Engineer: The target is Imm1, an immunity protein from Actinomycetes, or possibly one domain of it. The site spans helix, strand and loop residues, and the binder is a nanobody.

Target sequence: MTARTSDLLRSNDIDVRQLTPDVDLVDAIRQLSQDPELGCPWSWTLSSLRDDLPWYEQPALSVGVRDAETGALAWQDQPPMVPANGTNTEPVDYWLGGLHHTPMDAHTELPMELVLRAVAEYVRTGERPACVEWIAAR

Starting nanobody: QVQLQESGGGLVQAGGSLRLSCKASGIIVSLVLMTWYRQAPGKERELVALIGTDGSTETVDSVKGRFTISRDNVQNTVYLEMNNLKPEDTAVYYCNAIREITRRRYWGQGTQVTVSS

The two are predicted to dock like this:
């Protein structure tokens, strides 16, 4: 993992439209999920910001990594959305950029393979990942 | 758990005033973007006013000069002072909080404002 990619993962919020070609965000997140010394679950807010709307009117994708088998997703929109088959019944601890304690809501944890697939789709499209079945939060 | 509770709505004659309150728990109003939205019958919900973490405020053109958003950090409450009310201001008013770095959004249940002509 390059120093630039490592610095990016310590950011709380990542605009996927600003990724440079030398950064493979999906691969970077996969490498963290496979690191037995990760220390704590990490999370990020991914955005694909359009210039014609204020940031607070645009949706975002919350992404979490716990380990090689489990991560998390939430779709931060109006209304907020969670995966239909999210496995946690309570909020679970995650750390934004590996630093700021920021729990993920109930019903957000999924197999890590699906999390990575959703991130790959989001990086390509900037749209809510279709590979996930979404329901309104709560 | 984050909860936002609006109050202060009601029936008022055109030209009158109301002050809406949004009392928050489980979230600190000075650490998030706090907004007021409104939704009239048959219309989409629209932004009315916002107050940022730095205390800066914005209001939409249709209410500029008539509505003022403010924040009381001790009471953990956000206000919407509405003056010179018009029948077109009739709507359910919603308080909203947005955590900037997570983009997580929270909504209140709404409070009805009815302005009679």

Where do they meet?

Analyst: Numbering each chain sequentially, binder Leu33 in CDR1 and Leu50 in CDR2 sit against a target helix carrying Trp55 and Tyr56. CDR3, including binder positions 98 to 105, reaches that helix and the target's Asp13, Thr45, Gln76 and Asp105. All structures and binding changes here are computed, not measured.

Engineer: The first design makes two replacements, Thr102Ala and Arg105Ser. Binder Thr102 only grazes the target, while Arg105 hydrogen-bonds to the backbone of target Tyr56, Gln58 and Gln76. Does binding rise?

Analyst: No, predicted binding falls sharply, and no reliable pose emerges. Serine is probably too short to reach those backbone groups, though the alanine may contribute. The start remains the incumbent, our best so far.

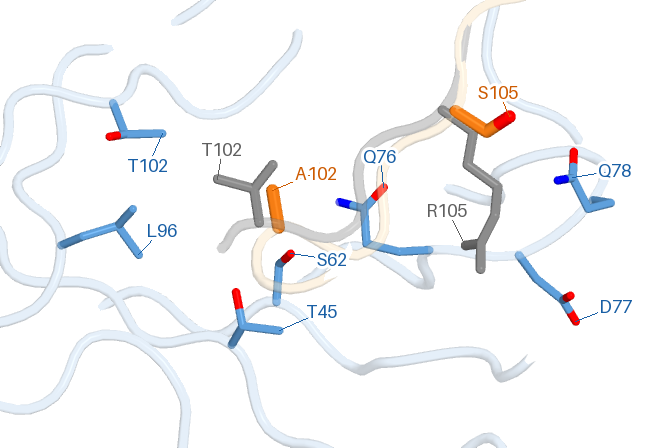
Arg105Ser and Thr102Ala, overlaid on the earlier pose near target Thr45, Gln76 and Gln78, with old side chains gray, new ones orange and target residues blue. Dashes in these pictures mark polar contacts in a single prediction; the description keeps to bonds found in a majority of the models.

Engineer: Tell me what Leu31Glu with Ile101Leu does to affinity. Leu31 has no lasting contact; Ile101 touches target Asn12 and bonds through its backbone to Thr45.

Analyst: It raises predicted affinity, making this the incumbent. Glu31 stays off the interface. Leu101 keeps the backbone bond and rests on target Leu96, a hydrophobic pairing that may explain the gain.

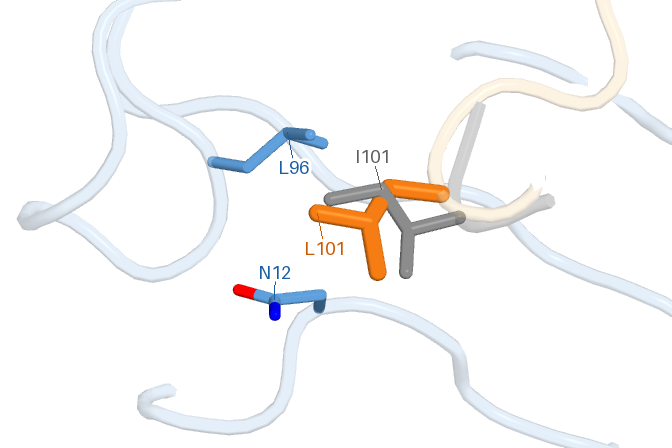
Ile101Leu beside target Asn12 and Leu96.

Engineer: What happens with Ile98Val and Arg105Lys? Ile98 lies against target Trp55 and Tyr56, and Arg105 makes its backbone bonds.

Analyst: Modelled binding improves, and both carry forward. Val98 still meets both rings. Lys105 retains the bonds to target Gln58 and Gln76, and framework Tyr37 gains one to target Glu57. The smaller side chains may let the binder settle closer.

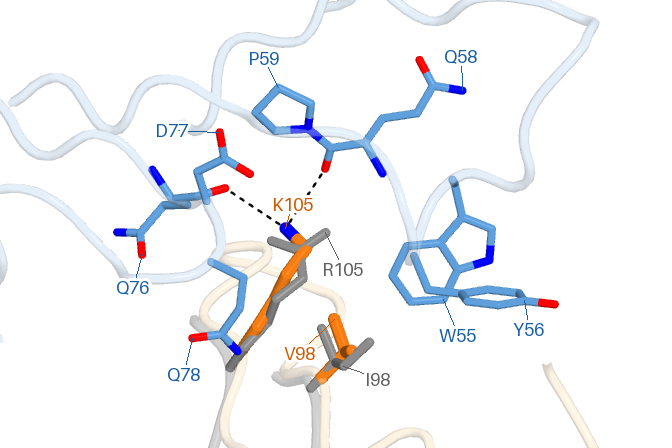
Arg105Lys and Ile98Val with target Trp55, Tyr56, Gln58 and Gln76.

Engineer: Does Leu101Phe with Arg104Tyr lose or gain affinity? Leu101 now touches target Asn12, Leu96 and His100; Arg104 lies along Gln76 and Pro80 and forms a salt bridge with Asp105.

Analyst: It loses a great deal of predicted affinity. Phe101 only skims the surface, without the Thr45 bond. Tyr104 reaches target Gln76 and Thr102 but cannot supply the salt bridge. Either loss could be responsible.

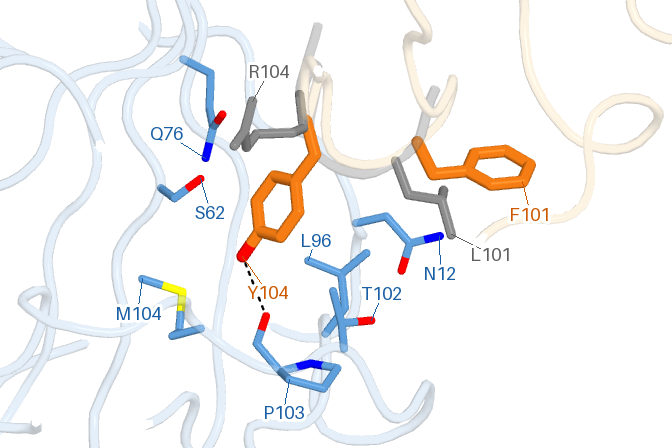
Arg104Tyr and Leu101Phe near target Asn12, Gln76 and Leu96.

Engineer: Determine whether binding rises after Ser56Thr and Arg104Trp. Binder Ser56, in CDR2, makes no regular contact, and Arg104 pairs with target Asp105.

Analyst: No, it falls steeply in the prediction. Thr56 makes no regular contact either. Trp104 lies on target Gln76, Met104 and Asp105 without a salt bridge, and binder Leu101 leaves Asn12. The new packing may not repay those losses here, but Ser56Thr cannot be cleared.

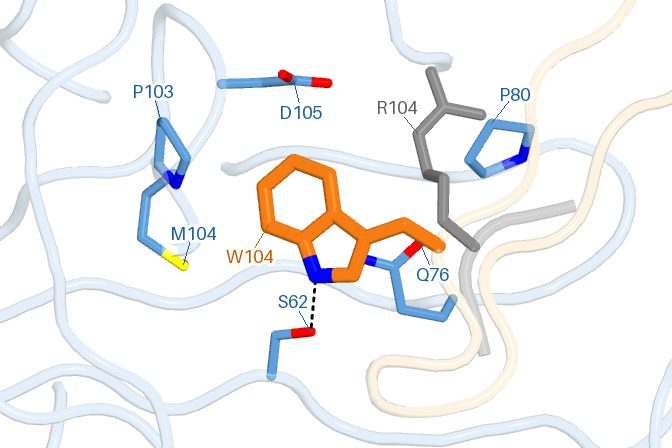
Arg104Trp among target Gln76, Met104 and Asp105.

Engineer: What do Val98Thr and Glu100Phe do to affinity? Both old residues touch target Trp55, and Val98 also touches Tyr56.

Analyst: They lower expected affinity greatly. Both still meet Trp55, but Thr98 loses Tyr56, and binder Lys105 loses both backbone bonds. Threonine has valine's shape, so its hydroxyl may be unwelcome against the rings, or the bulky Phe100 may displace the loop.

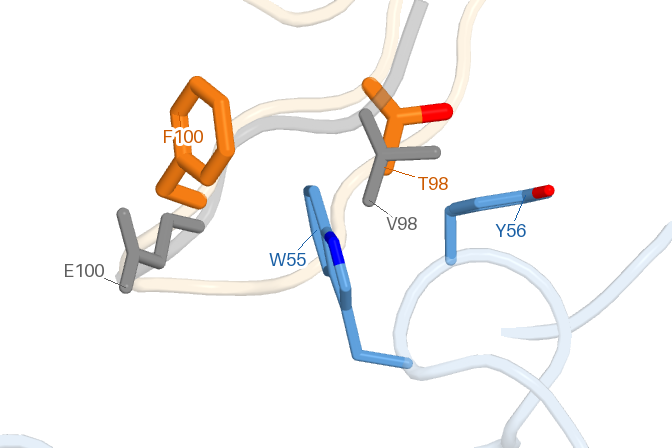
Val98Thr and Glu100Phe against target Trp55 and Tyr56.

Engineer: What if we go with Val98Ala and Arg103Ser? Val98 contacts the aromatic pair; Arg103 forms a salt bridge with target Asp13 and rests on Trp55 and Ala60.

Analyst: Predicted binding gets much weaker, with no dependable pose. Shortening both plausibly strips away hydrophobic packing and a charge pair at once.

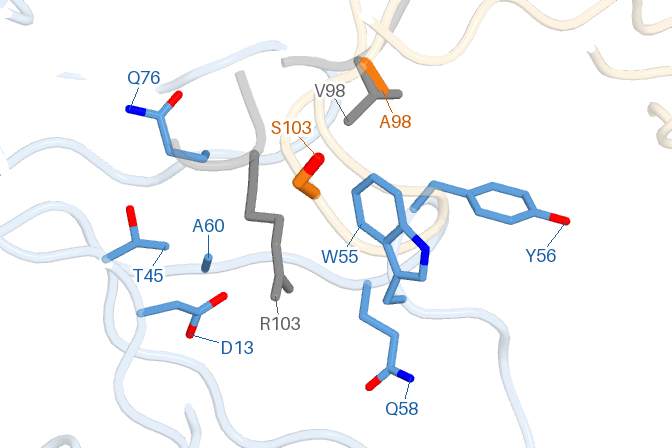
Arg103Ser and Val98Ala, overlaid on the earlier pose with target Asp13, Trp55 and Tyr56.

Engineer: Is Val98Tyr with Arg104Lys a loss or a gain? The old residues meet the target's two rings and its Asp105, respectively.

Analyst: A large predicted loss. Tyr98 touches both rings and Lys104 keeps the salt bridge, though it leaves target Pro80. Binder Arg103 comes off Trp55 and Lys105 loses its Gln76 bond, suggesting that tyrosine crowds its neighbors.

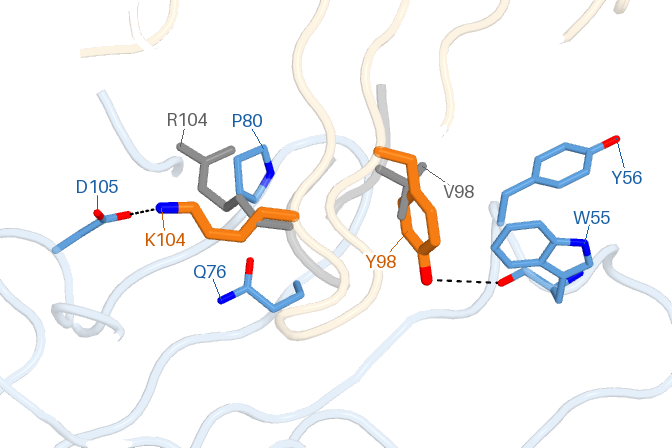
Arg104Lys and Val98Tyr with target Trp55, Tyr56 and Asp105.

Engineer: Does binding rise after Leu33Ile, Glu100Trp and Arg103Leu? All three old residues touch target Trp55; Leu33 also meets Tyr56, and Arg103 pairs with Asp13.

Analyst: No, computed binding drops a long way. All three still reach Trp55, but binder Val98 loses it and the Asp13 salt bridge disappears. Extra hydrophobic surface seems a poor exchange for that charge pair, although no replacement is isolated.

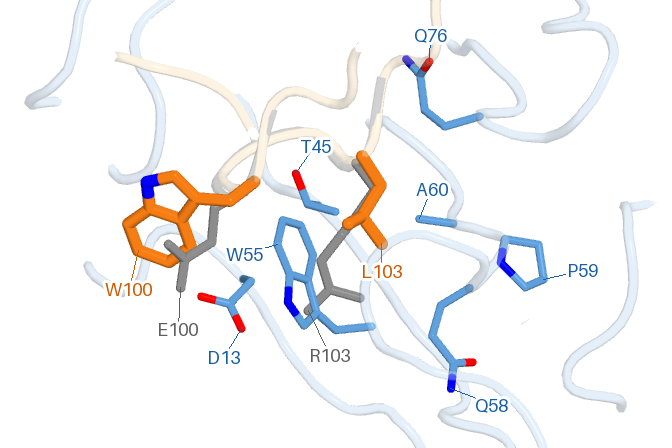
Arg103Leu and Glu100Trp near target Asp13, Trp55 and Ala60.

Engineer: Tell me the effect of Leu101Arg and Thr102Pro. Leu101 packs around target Leu96 and bonds to Thr45, while binder Thr102 brushes the surface.

Analyst: They lower predicted affinity, and the pose moves. Pro102 meets target Leu96 and Thr102, but Arg101 hardly engages, and Arg103 loses its Asp13 salt bridge. Proline's rigidity or the added charge may rearrange the loop.

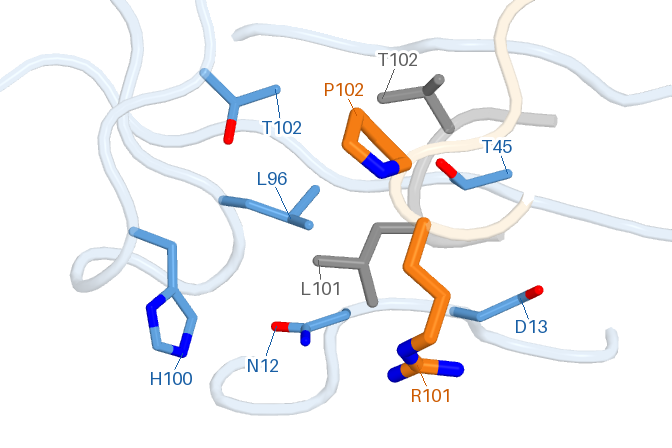
Thr102Pro and Leu101Arg near target Asn12, Asp13, Thr45 and Leu96.

Engineer: What happens with Val29Phe, Arg99Asn and Thr102Ser? Val29 and Arg99 have no consistent contacts, and binder Thr102 has only faint ones.

Analyst: Predicted binding is roughly unchanged, so the incumbent stays. Phe29 remains uninvolved and Asn99 grazes target Trp55. Ser102 takes over the backbone bond to Thr45 from Leu101, which also loses packing. The gains and losses appear to cancel.

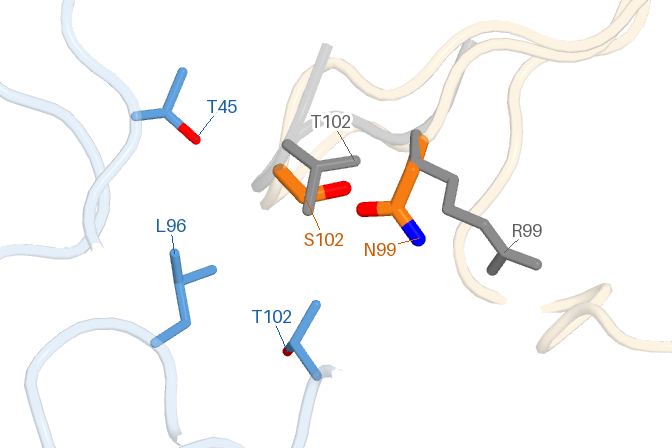
Thr102Ser and Arg99Asn with target Thr45, Leu96 and Thr102.

Engineer: Does Leu101Tyr with Thr102Arg lose or gain affinity? Again, Leu101 holds the bond to target Thr45 and binder Thr102 touches lightly.

Analyst: It loses heavily in the model. Tyr101 meets target Asn12 and Leu96, and Arg102 bonds to target Thr45 and Thr102, while binder Arg103 leaves Trp55. These contacts do not readily explain so large a drop.

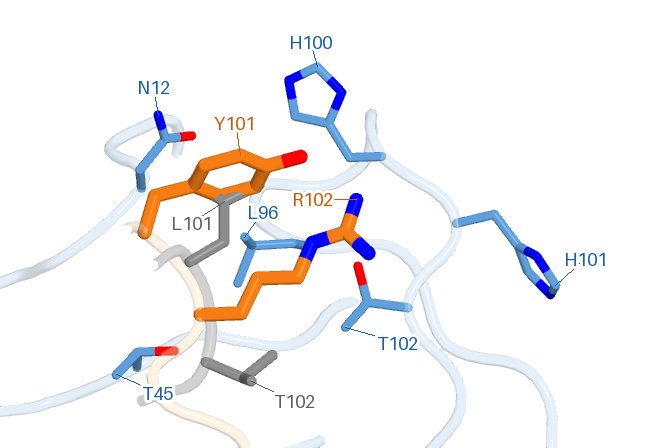
Thr102Arg and Leu101Tyr near target Asn12, Thr45, Leu96 and Thr102.

Engineer: Determine whether binding rises after Arg99Asn, Thr102Ser and Arg104Trp. Of the old residues, only Arg104 engages firmly, at target Gln76, Pro80 and Asp105.

Analyst: Yes, predicted binding rises, and this becomes the incumbent. Asn99 grazes target Trp55, Ser102 takes the Thr45 bond, and Trp104 spreads across target Ser62, Ala74, Gln76, Met104 and Asp105. Binder Lys105 adds a backbone bond to Gln76.

Tryptophan fared badly alongside Ser56Thr, and the other two replacements were neutral alongside Val29Phe. Perhaps the altered loop lets the broad ring reach Ser62 and Ala74, outweighing the lost salt bridge, but those other partners cloud the comparison.

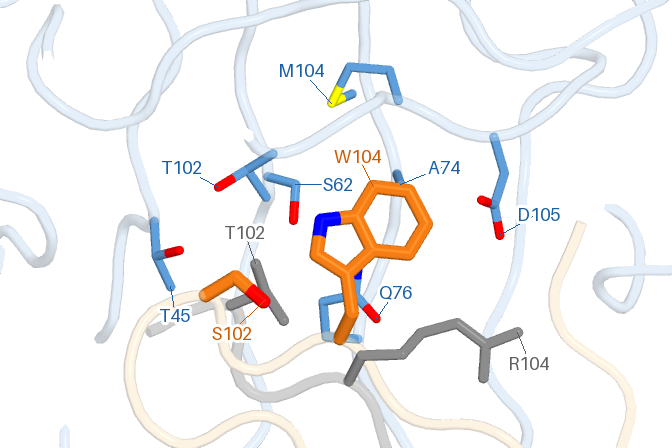
Arg104Trp and Thr102Ser with target Thr45, Ser62, Ala74, Gln76 and Met104.

Engineer: What do Val98Gly and Leu101Tyr do to affinity? Val98 still meets both target rings, while Leu101 now only skims Asn12, Thr45 and Leu96.

Analyst: They lower predicted affinity drastically, leaving no trustworthy pose. Glycine removes the side chain facing the rings and may loosen the loop, though tyrosine at 101 also featured in an earlier loss.

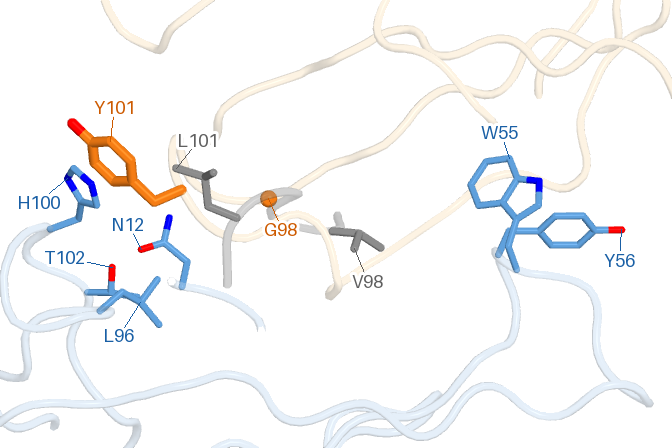
Leu101Tyr and Val98Gly with target Trp55, Tyr56 and Leu96.

Engineer: What happens with Leu33Lys, Ser102Asn and Lys105Ile? Leu33 sits on target Trp55 and Tyr56, Ser102 bonds to Thr45, and Lys105 to Gln58 and Gln76.

Analyst: Modelled binding gets far weaker, and the binder's placement becomes uncertain. Likely causes include a charge pushed into hydrophobic packing at 33 and a side chain unable to donate hydrogen bonds at 105.

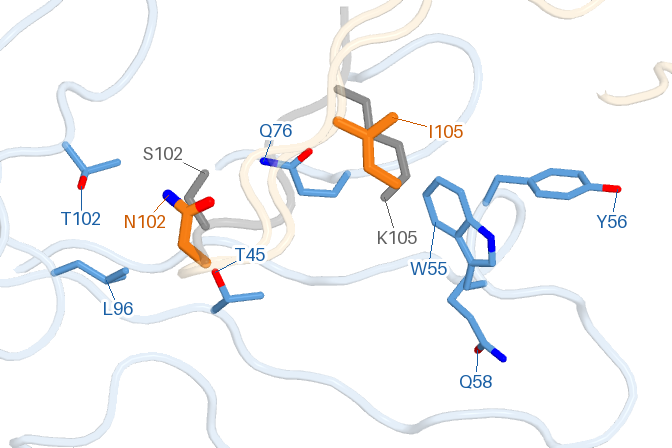
Lys105Ile and Ser102Asn near target Thr45, Gln58 and Gln76.

Engineer: Do Asn99Val, Trp104Arg and Lys105Arg lose or gain affinity? Asn99 brushes target Trp55, Trp104 covers the patch around Ala74, and Lys105 bonds to the target backbone.

Analyst: They lose much of the predicted affinity. Val99 makes no lasting contact. Arg104 restores the Asp105 salt bridge and Arg105 bonds to the backbone, but the tryptophan's broad packing goes. Binder Val98 also leaves Tyr56, and framework Trp107 loses Pro80 and its bond to Gln78. That packing seems worth more than the charge pair here.

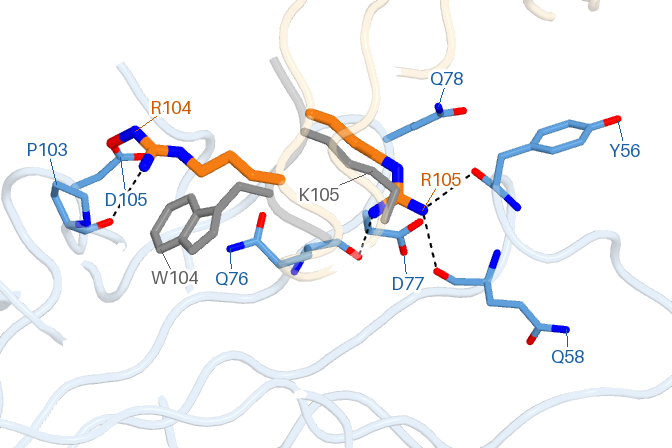
Lys105Arg and Trp104Arg with target Tyr56, Gln58, Gln76 and Asp105.

Engineer: Does binding rise after Leu33Phe and Ser102Asp? Leu33 contacts the aromatic pair, and Ser102 bonds to target Thr45.

Analyst: No, it is predicted to fall sharply. Both contacts persist and Asp102 adds target Leu96, yet binder Trp104 leaves Asp105, Lys105 loses a bond to Gln76, and Trp107 its bond to Gln78. A larger ring, or a charge beside Leu96, may disturb the fit.

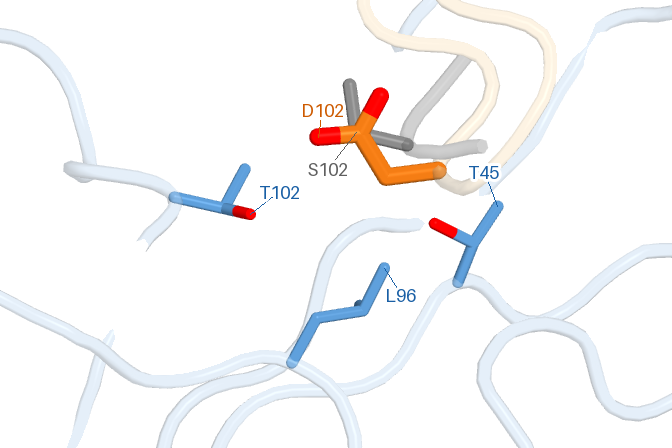
Ser102Asp beside target Thr45, Leu96 and Thr102.

Engineer: Which design is best overall?

Analyst: The incumbent, carrying Leu31Glu, Ile98Val, Arg99Asn, Ile101Leu, Thr102Ser, Arg104Trp and Arg105Lys. It is predicted to bind far better than the start, with a confidently modelled interface.

Final sequence: QVQLQESGGGLVQAGGSLRLSCKASGIIVSEVLMTWYRQAPGKERELVALIGTDGSTETVDSVKGRFTISRDNVQNTVYLEMNNLKPEDTAVYYCNAVNELSRWKYWGQGTQVTVSS

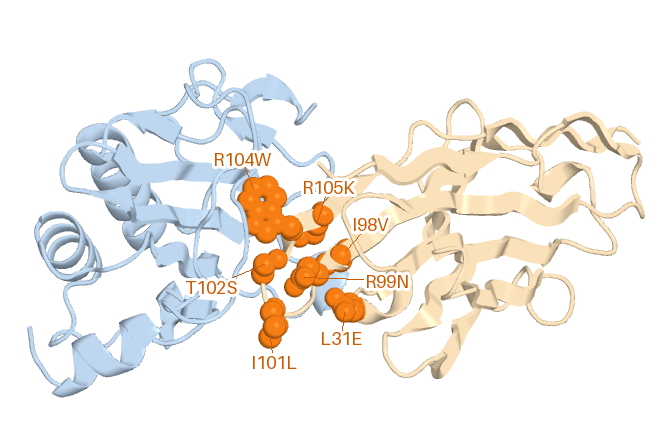
The whole final complex, target pale blue and binder pale orange, with side chains that differ from the start as orange spheres.

Engineer: What does this target want from a binder?

Analyst: The predictions favor modest aliphatic side chains against target Trp55 and Tyr56, namely binder Leu33, Leu50 and Val98, with Glu100 alongside. They favor binder Arg103 paired with target Asp13, and a long hydrogen-bond donor at 105, lysine in the best design, reaching the backbone of target Gln58 and Gln76. Small Ser102 bonds through its backbone to target Thr45, and with Asn99 and Ser102 present, tryptophan suits position 104. Framework Tyr37 and Trp107 add bonds to target Glu57 and Gln78.

The predictions disfavor shrinking, enlarging or adding polarity to Val98, aromatics at binder 100 or 101, charge or extra bulk at 33 and 102, and removing the positive charge at 103 or 105. Since replacements always came in groups, these preferences are inferences from combinations.